A histidine, able both to pack against a neighbor and to share a hydrogen bond with it, stands on a helix at one side of this binding site. The rest of the site runs across several strands and the loops between them to a second helical stretch, mixing hydrophobic, acidic and basic side chains. The target is a DUF4258 domain-containing protein from Sulfurovum sp., and the sequence used here may be just one domain of it.

Target sequence: MKFRLSSHAKDVMENRKIKENWVYEILSNPSTTLDIQENEKHLYGIINEYDNRCLKVVINPLKNLVITVYFDRKMKKKGCK

The binder is an antibody Fv, made of a heavy and a light variable domain.

Starting sequences: VH: EVQLVESGAEVKKPGSSVKVSCKASGGKFSSYGITWVRQAPGQGLEWVGGFIPGFDNPNYAQKFQGRVTITADESTSTAYMELTSLTSEDTAVYYCARSYLDRIGVFYPWGQGTLVTVSS VL: DIQLTQSPSSLSASVGDRVTITCQASQDILYYLNWYQQKPGKAPNLLIYDDDELHTGVPSRFRGSGSGTDFTFTISSLQPEDIATYYCQQGLLYPPTFGQGTRLEIK

Folding the sequences together gives this model.
């Protein structure tokens, strides 16, 4: 099932120039996953075409919903992988 | 800049309920969460529960599960925390704080606190 | 639940001293450790988030460091207005938890 983007996530992506295909790539193949609780996971992936930056995607997997996205500079150093 | 203003102090009897409000101004209310933290007199900070937009249900600390209900009204930019079956051990200052969406787990700013006193 | 143990529970220091407070987590929390200052009768105030990031408007004498389970909060030159209780808090897993607090006094 395809993940939907929350209105907040859409706003952040537009303002920070985060491409949808980066988000869906991480949703499909994250390099790191943190399972916070049933309705909250944090997914990370490296975006090679944008200076190998680490993108964090926060989801509610019970609703197939992307809550927010942002670049995580510190996680790149600590294991974005 | 986000500001949070809480409702006034309350004096309650054991067995009753209290509902504390937290009115937010600034920012887009749908773009951040609200968390609740309490502090008994002379004691440390204890998380009660909170919500983040897009998650279906609030999260509650286990010790409050079944007694606490956290809600929000987007039209008034106000969050609420209701705690039932009060005992004297619930006497505390109850703070609301903004939970960031782009720094999950970080709380800022905080409301001024609401003193709830439960006495027989 | 993740336990956070602060050390010391209280301390006294002189203006100009270097002050160090530690926070130890019961399990790996990566860098998701925040520090708050609470003055008497006031709400907590965010000083440092994500281990070592200084919150906007916070004086540069405050510093955080560490990772994993061992974290340190430092005031490089203690000022009179730094009298407060300091709390660490982890924001990785539910429930978010706080250390027991460190009460800082001026000699």
């Amino acid at each position: 099932m395809k993940f939907r983007l929350s209105s907040h996530a859409k706003d952040v992506m537009e303002n920070r120039k985060i491409k949808e295909n980066w988000v869906y790539e991480i949703l499909s193949n994250p390099s790191t996953t943190l399972d916070i609780q049933e309705n909250e996971k944090h997914l990370y992936g490296i975006i090679n075409e944008y200076d190998n930056r680490c993108l964090k995607v926060v989801i509610n997997p019970l609703k197939n919903l992307v809550i927010t996205v942002y670049f995580d500079r510190k996680m790149k150093k600590k294991g974005c992988k | 800049e986000v500001q949070l203003v809480e409702s006034g102090a309350e004096v309650k009897k054991p067995g009753s309920s209290v509902k504390v409000s937290c009115k937010a101004s600034g920012g887009k209310f749908s773009s951040y969460g609200i968390t609740w933290v309490r502090q008994a007199p002379g004691q440390g900070l204890e998380w009660v529960g909170g919500f983040i937009p897009g998650f279906d249900n609030p999260n509650y600390a286990q010790k409050f599960q079944g007694r606490v209900t956290i809600t929000a009204d987007e039209s008034t930019s106000t969050a609420y925390m209701e705690l039932t079956s009060l005992t004297s051990e619930d006497t505390a200052v109850y703070y609301c704080a903004r939970s960031y969406l782009d720094r999950i787990g970080v709380f800022y700013p905080w409301g001024q606190g609401t003193l709830v006193t439960v006495s027989s | 639940d993740i336990q956070l143990t602060q050390s010391p529970s209280s301390l006294s220091a002189s203006v100009g001293d270097r002050v160090t407070i530690t926070c130890q987590a019961s399990q790996d929390i990566l860098y998701y450790l925040n520090w708050y200052q609470q003055k008497p009768g006031k709400a907590p105030n965010l000083l440092i988030y994500d281990d070592d990031e200084l919150h906007t408007g916070v004086p540069s004498r405050f510093r955080g460091s560490g990772s994993g389970t061992d974290f340190t909060f430092t005031i490089s030159s203690l000022q009179p207005e730094d009298i407060a209780t300091y709390y660490c808090q982890q924001g990785l897993l539910y429930p978010p938890t706080f250390g027991q607090g460190t009460r800082l006094e001026i000699k």

Heavy-chain residues carry the prefix H: and light-chain residues the prefix L:, while target residues have none. Numbering runs sequentially along each chain and follows no antibody scheme. All structures here are predicted, and every effect comes from comparing computed interfaces, not from measurement. Each step makes one swap in the parent sequence, meaning the best design up to that point.

## Step 1: L:Glu53 to Asp

The interaction made by the L:Glu53 to Asp variant is predicted to gain strength over the parent sequence. In CDR-L2, the glutamate lies against target Lys74 and forms a salt bridge with it. Aspartate, one methylene shorter, gives up the packing but pairs with Arg73 as well as Lys74. The shorter side chain seems to hold its charge where these adjacent basic residues can share it. The swap is carried forward.

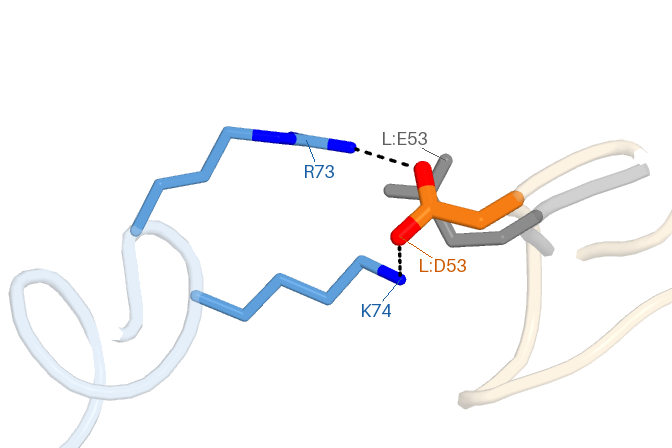
L:Glu53 to Asp beside Arg73 and Lys74, with the old side chain in gray, the new one in orange and target residues in blue. Dashes in these pictures mark polar contacts in a single prediction; some don't hold up in repeat predictions, and the text doesn't count them.

## Step 2: H:Ile104 to Val

After H:Ile104 to Val, the computed affinity for the target is much lower. This CDR-H3 isoleucine rests on His42, in one of the target's strands. Valine keeps the branched shape but is a carbon shorter, and it loses His42 and only grazes Glu40 and Tyr70. New packing between H:Leu101 and Thr68 does not make up the difference. The position appears to need a close fit, and isoleucine stays.

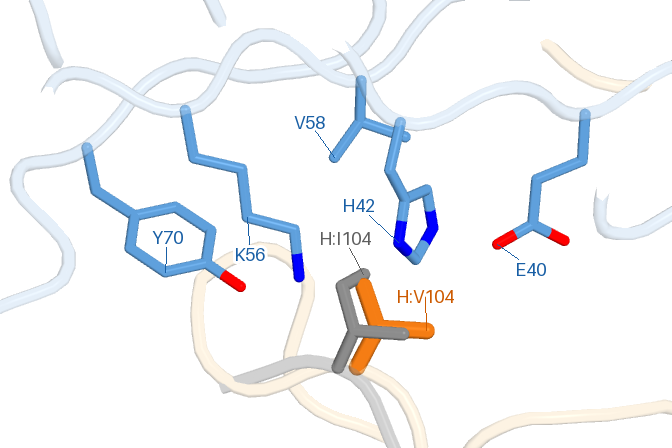
H:Ile104 to Val, shown with Glu40, His42, Lys56, Val58 and Tyr70.

## Step 3: H:Ser31 to Thr

H:Ser31 to Thr likely disfavors complex formation in the model. The serine, in CDR-H1, both packs against His8, the helical histidine, and hydrogen bonds to it. Threonine retains the packing but not the bond, although it too has a hydroxyl. Its extra methyl group may keep that hydroxyl from turning toward the ring. Serine is retained.

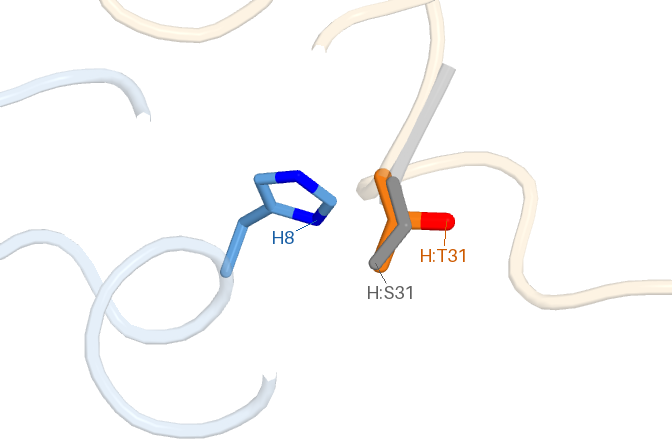
H:Ser31 to Thr next to His8.

## Step 4: H:Phe55 to Ile

If H:Phe55 to Ile is tested, it is expected to come out ahead of the parent sequence. The phenylalanine of CDR-H2 lies on Glu40, Asn60 and Ile67. Isoleucine keeps Glu40 and Ile67 and trades Asn60 for Asn39, while H:Leu101 gains packing on Ile67 and Thr68. A smaller aliphatic side chain may suit this patch better than a flat ring, letting CDR-H3 settle onto the strand alongside it. Isoleucine joins the parent sequence.

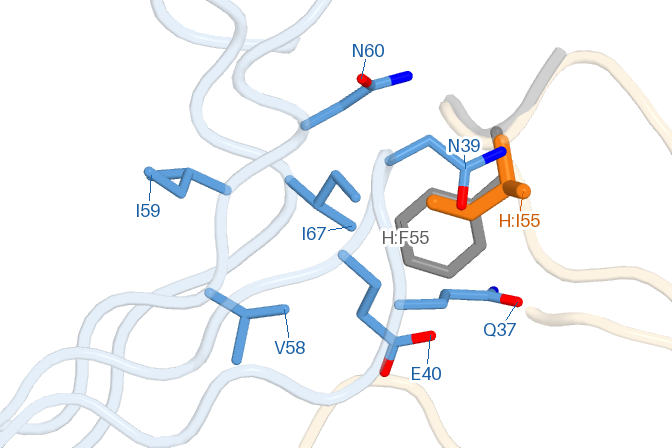
H:Phe55 to Ile among target residues including Asn39, Glu40, Asn60 and Ile67.

## Step 5: H:Ile55 to Leu

In terms of predicted binding, H:Ile55 to Leu leaves the binder on par with the parent sequence. Leucine has the same size as isoleucine but branches one carbon farther out. It still covers Asn39 and Ile67, and losing Glu40 carries no evident cost. Size and aliphatic character seem to matter more here than the branch point. With nothing gained, isoleucine remains.

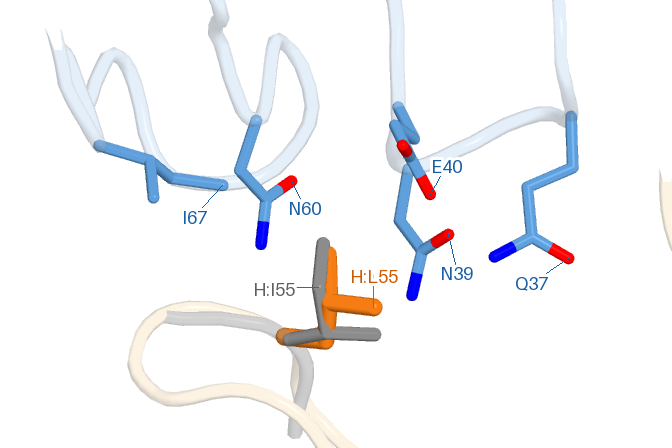
H:Ile55 to Leu, shown with Gln37, Asn39, Glu40, Asn60 and Ile67.

## Step 6: H:Ile104 to Pro

The modelled interaction of the H:Ile104 to Pro variant loses much of its strength against the parent sequence. Proline leaves His42 and merely brushes Glu40. The changes also spread: H:Asp102 gives up its hydrogen bonds to His8 and Thr68, taking instead a backbone hydrogen bond to Lys56 and packing on Tyr70, and L:Tyr32 loses its own bond to Lys56. Proline's ring restricts the backbone, so it probably reshapes CDR-H3 besides failing to fill the isoleucine's place. The swap is discarded.

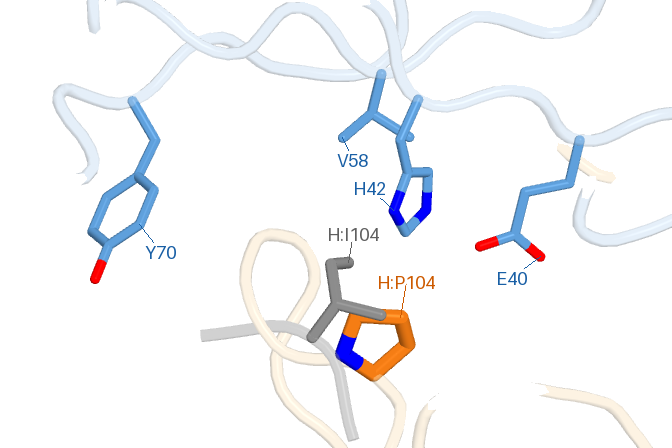
H:Ile104 to Pro near Glu40, His42, Val58 and Tyr70.

## Step 7: L:Tyr32 to Glu

After L:Tyr32 to Glu, the predicted affinity for the target is higher. The CDR-L1 tyrosine hydrogen bonds to Tyr44 and Lys56. Glutamate lets go of Tyr44 and forms a salt bridge with Lys56, and H:Ile104 gains a backbone hydrogen bond to Tyr70. A carboxylate is plausibly a better partner for the lysine than a neutral hydroxyl, and removing the ring may also give CDR-H3 room to approach. Glutamate is carried forward.

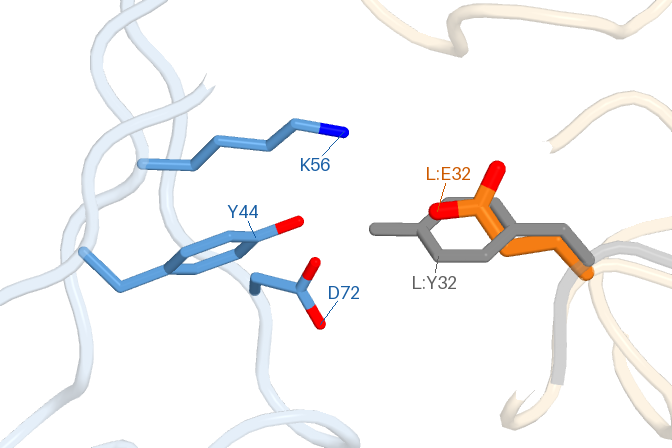
L:Tyr32 to Glu, shown with Tyr44, Lys56 and Asp72.

## Step 8: H:Ile52 to Arg

H:Ile52 to Arg is predicted to disfavor complex formation strongly. The isoleucine, in CDR-H2, makes only glancing contact with Glu40. Arginine reaches that residue and forms a salt bridge, but the backbone hydrogen bond from H:Ile104 to Tyr70 disappears. The new ion pair may not repay the cost of fitting a long, charged side chain into the interface and stripping away its water. Isoleucine is kept.

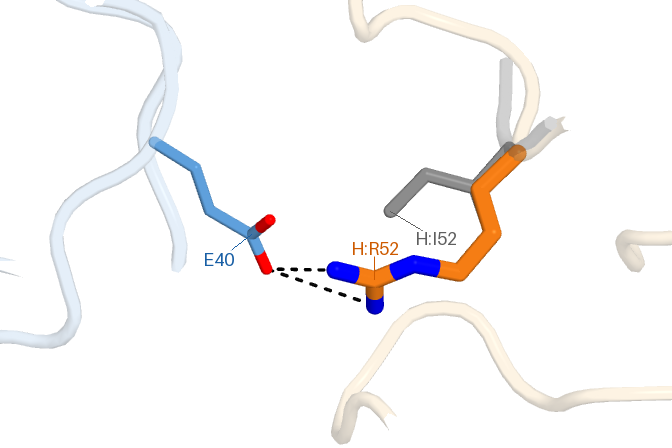
H:Ile52 to Arg beside Glu40.

## Step 9: H:Asn57 to Asp

If H:Asn57 to Asp is tested, the prediction is that it falls far behind the parent sequence. This CDR-H2 asparagine has no lasting contact with the target, and aspartate only skims Lys63, yet the binder shifts its pose. H:Pro53 now packs on His8, and H:Asp102 packs on Val12 and pairs with Arg16. In exchange, H:Ser31 loses its hold on His8 and H:Gly54 its backbone hydrogen bond to Asn60. The contacts do not show what triggers the move, though a new negative charge next to H:Asp56 could unsettle the loop. Asparagine stays.

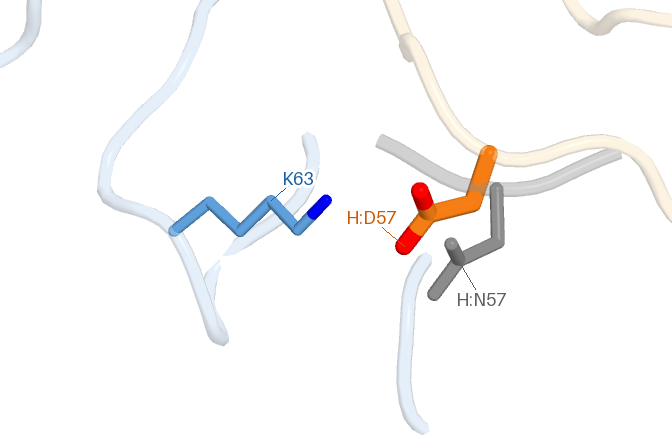
H:Asn57 to Asp near Lys63, with the old binder laid onto the new pose.

## Step 10: L:Tyr31 to Arg

In terms of binding the target, L:Tyr31 to Arg is expected to make the binder inferior to the parent sequence. The CDR-L1 tyrosine hydrogen bonds to Asp72 and packs against Lys74. Arginine makes no salt bridge with Asp72 and scarcely meets Lys74. Nearby, L:Asp50 loses its backbone hydrogen bond to Lys74 and L:Asp52 its salt bridge to Arg73, while H:Leu101 exchanges packing on Thr68 for a backbone hydrogen bond. A positive charge is probably unwelcome beside this basic stretch, where the ring had offered a surface to lean on. Tyrosine is retained.

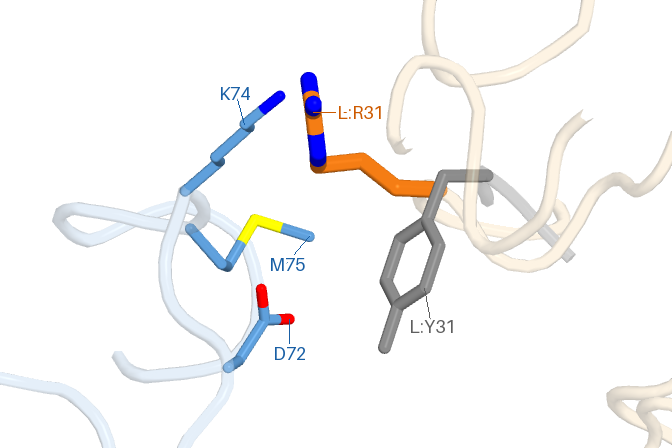
L:Tyr31 to Arg, shown with Asp72, Lys74 and Met75.

## Step 11: H:Ile104 to Trp

The interaction made by the H:Ile104 to Trp variant is computed to be far weaker than that of the parent sequence. By now the isoleucine packs on His42 and Tyr70, and its backbone hydrogen bonds to Tyr70. Tryptophan packs on His42 and even hydrogen bonds to it, but loses Tyr70, and H:Ser31 loses its bond to His8. Touching His42 is evidently not enough. Taken with valine and proline, this suggests a space closely matched to isoleucine, which remains in place.

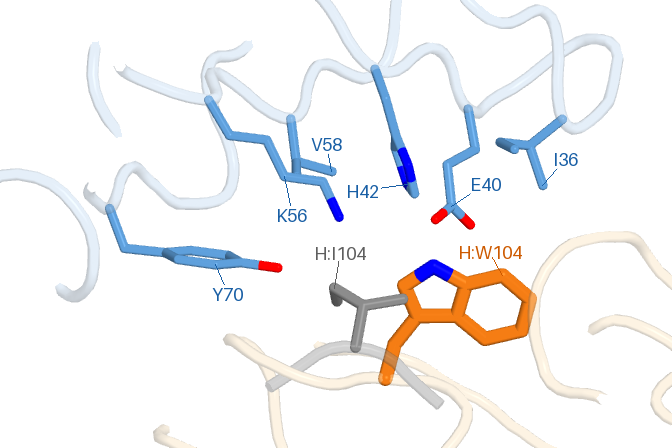
H:Ile104 to Trp among target residues including His42, Lys56 and Tyr70.

## Step 12: L:Asp51 to Ala

After L:Asp51 to Ala, the modelled affinity for the target is about the same. Neither side chain makes a stable contact with the target. Although the position lies within the acidic run of CDR-L2, its charge appears dispensable, perhaps because its neighbors are the ones that engage Arg73 and Lys74. The parent sequence keeps aspartate.

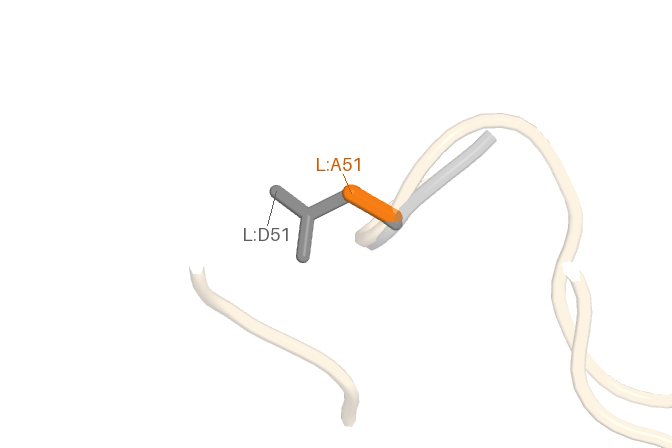
L:Asp51 to Ala, with no target residue close enough to be drawn.

## Step 13: H:Gly54 to Ser

H:Gly54 to Ser likely disfavors complex formation by a wide margin in the model. The CDR-H2 glycine hydrogen bonds to Asn60 through its backbone, whereas serine finds no consistent partner. H:Ser31 also comes away from His8 and H:Leu101 from Thr68, with only new packing of L:Leu93 on Ile36 in return. Glycine can take backbone angles and close approaches that other residues cannot, and this loop may depend on that freedom. Glycine is kept.

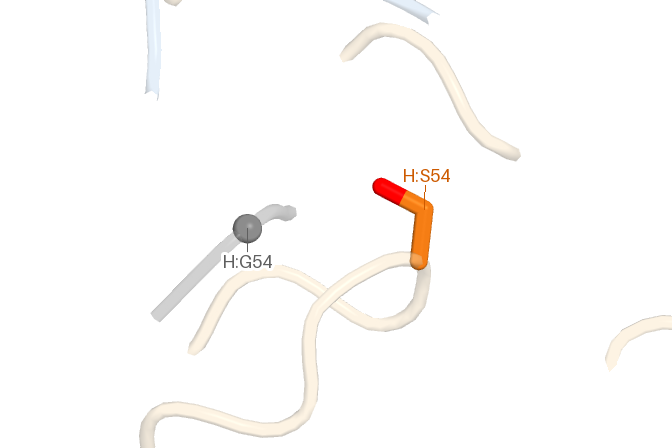
H:Gly54 to Ser, with the old binder laid onto the new pose and no target residue near enough to be drawn.

## Step 14: H:Asp102 to Gly

If H:Asp102 to Gly is tested, it is predicted to finish well behind the parent sequence. This CDR-H3 aspartate hydrogen bonds to His8 and Thr68, linking the target's helix and strand. Glycine manages only a backbone bond to Thr68. H:Ile104 also loses its packing on His42 and its backbone bond to Tyr70, and H:Ile55 slips off Asn39. The aspartate probably anchors the loop, and a flexible glycine leaves its neighbors poorly placed. Aspartate stays.

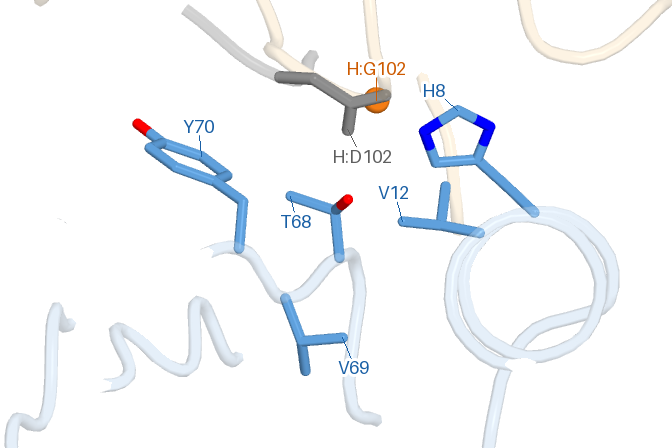
H:Asp102 to Gly, shown with His8, Val12, Thr68, Val69 and Tyr70.

## Step 15: H:Ile55 to Leu

In terms of binding the target, H:Ile55 to Leu presumably leaves the binder on par with the parent sequence, as computed. The swap repeats step 5, now with glutamate at L:32. Leucine again holds Asn39 and Ile67 and releases Glu40, which supports the view that either aliphatic side chain will serve. Isoleucine is retained.

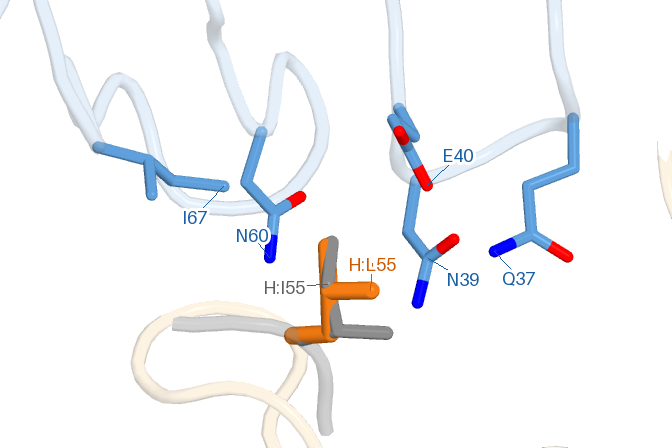
H:Ile55 to Leu in the later parent sequence, shown with Gln37, Asn39, Glu40, Asn60 and Ile67.

## The resulting design

The best design overall carries L:Glu53 to Asp, H:Phe55 to Ile and L:Tyr32 to Glu. It is predicted to bind far better than the starting antibody, and its interface is modelled with confidence.

Final sequences: VH: EVQLVESGAEVKKPGSSVKVSCKASGGKFSSYGITWVRQAPGQGLEWVGGFIPGIDNPNYAQKFQGRVTITADESTSTAYMELTSLTSEDTAVYYCARSYLDRIGVFYPWGQGTLVTVSS VL: DIQLTQSPSSLSASVGDRVTITCQASQDILYELNWYQQKPGKAPNLLIYDDDDLHTGVPSRFRGSGSGTDFTFTISSLQPEDIATYYCQQGLLYPPTFGQGTRLEIK

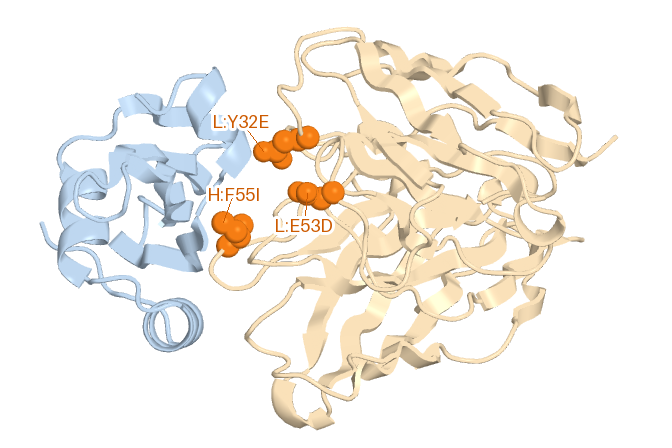
The whole final complex, with the target in pale blue, the binder in pale orange and the side chains that differ from the start as orange spheres.

## What the target asks of a binder

On the light chain, the predictions favor acidic side chains placed directly against the target's basic ones: glutamate at L:32 for Lys56, and aspartate at L:53, alongside L:Asp52, for Arg73 and Lys74. They also favor tyrosine at L:31, between Asp72 and Lys74, while L:51 tolerates alanine.

On the heavy chain, they favor precise fit. His8 is best served by serine at H:31 and aspartate at H:102. Isoleucine suits H:104 against His42 and Tyr70, isoleucine or leucine suits H:55 over Asn39 and Ile67, and glycine at H:54 keeps the backbone bond to Asn60. The final model also has H:Lys28 paired with Asp11, H:Asp56 with Lys63, H:Leu101 on His8, Ile67 and Thr68, and L:Tyr94 on Ile36, Gln37 and Glu40, though these positions were not varied.

The predictions argue against a smaller, bulkier or backbone-restricting residue at H:104, against enlarging H:31 or H:54, and against removing the side chain at H:102. They also discourage arginine at H:52 or L:31 and aspartate at H:57. Even with an opposite charge nearby, a new charge is favored only where the surrounding contacts can accommodate it.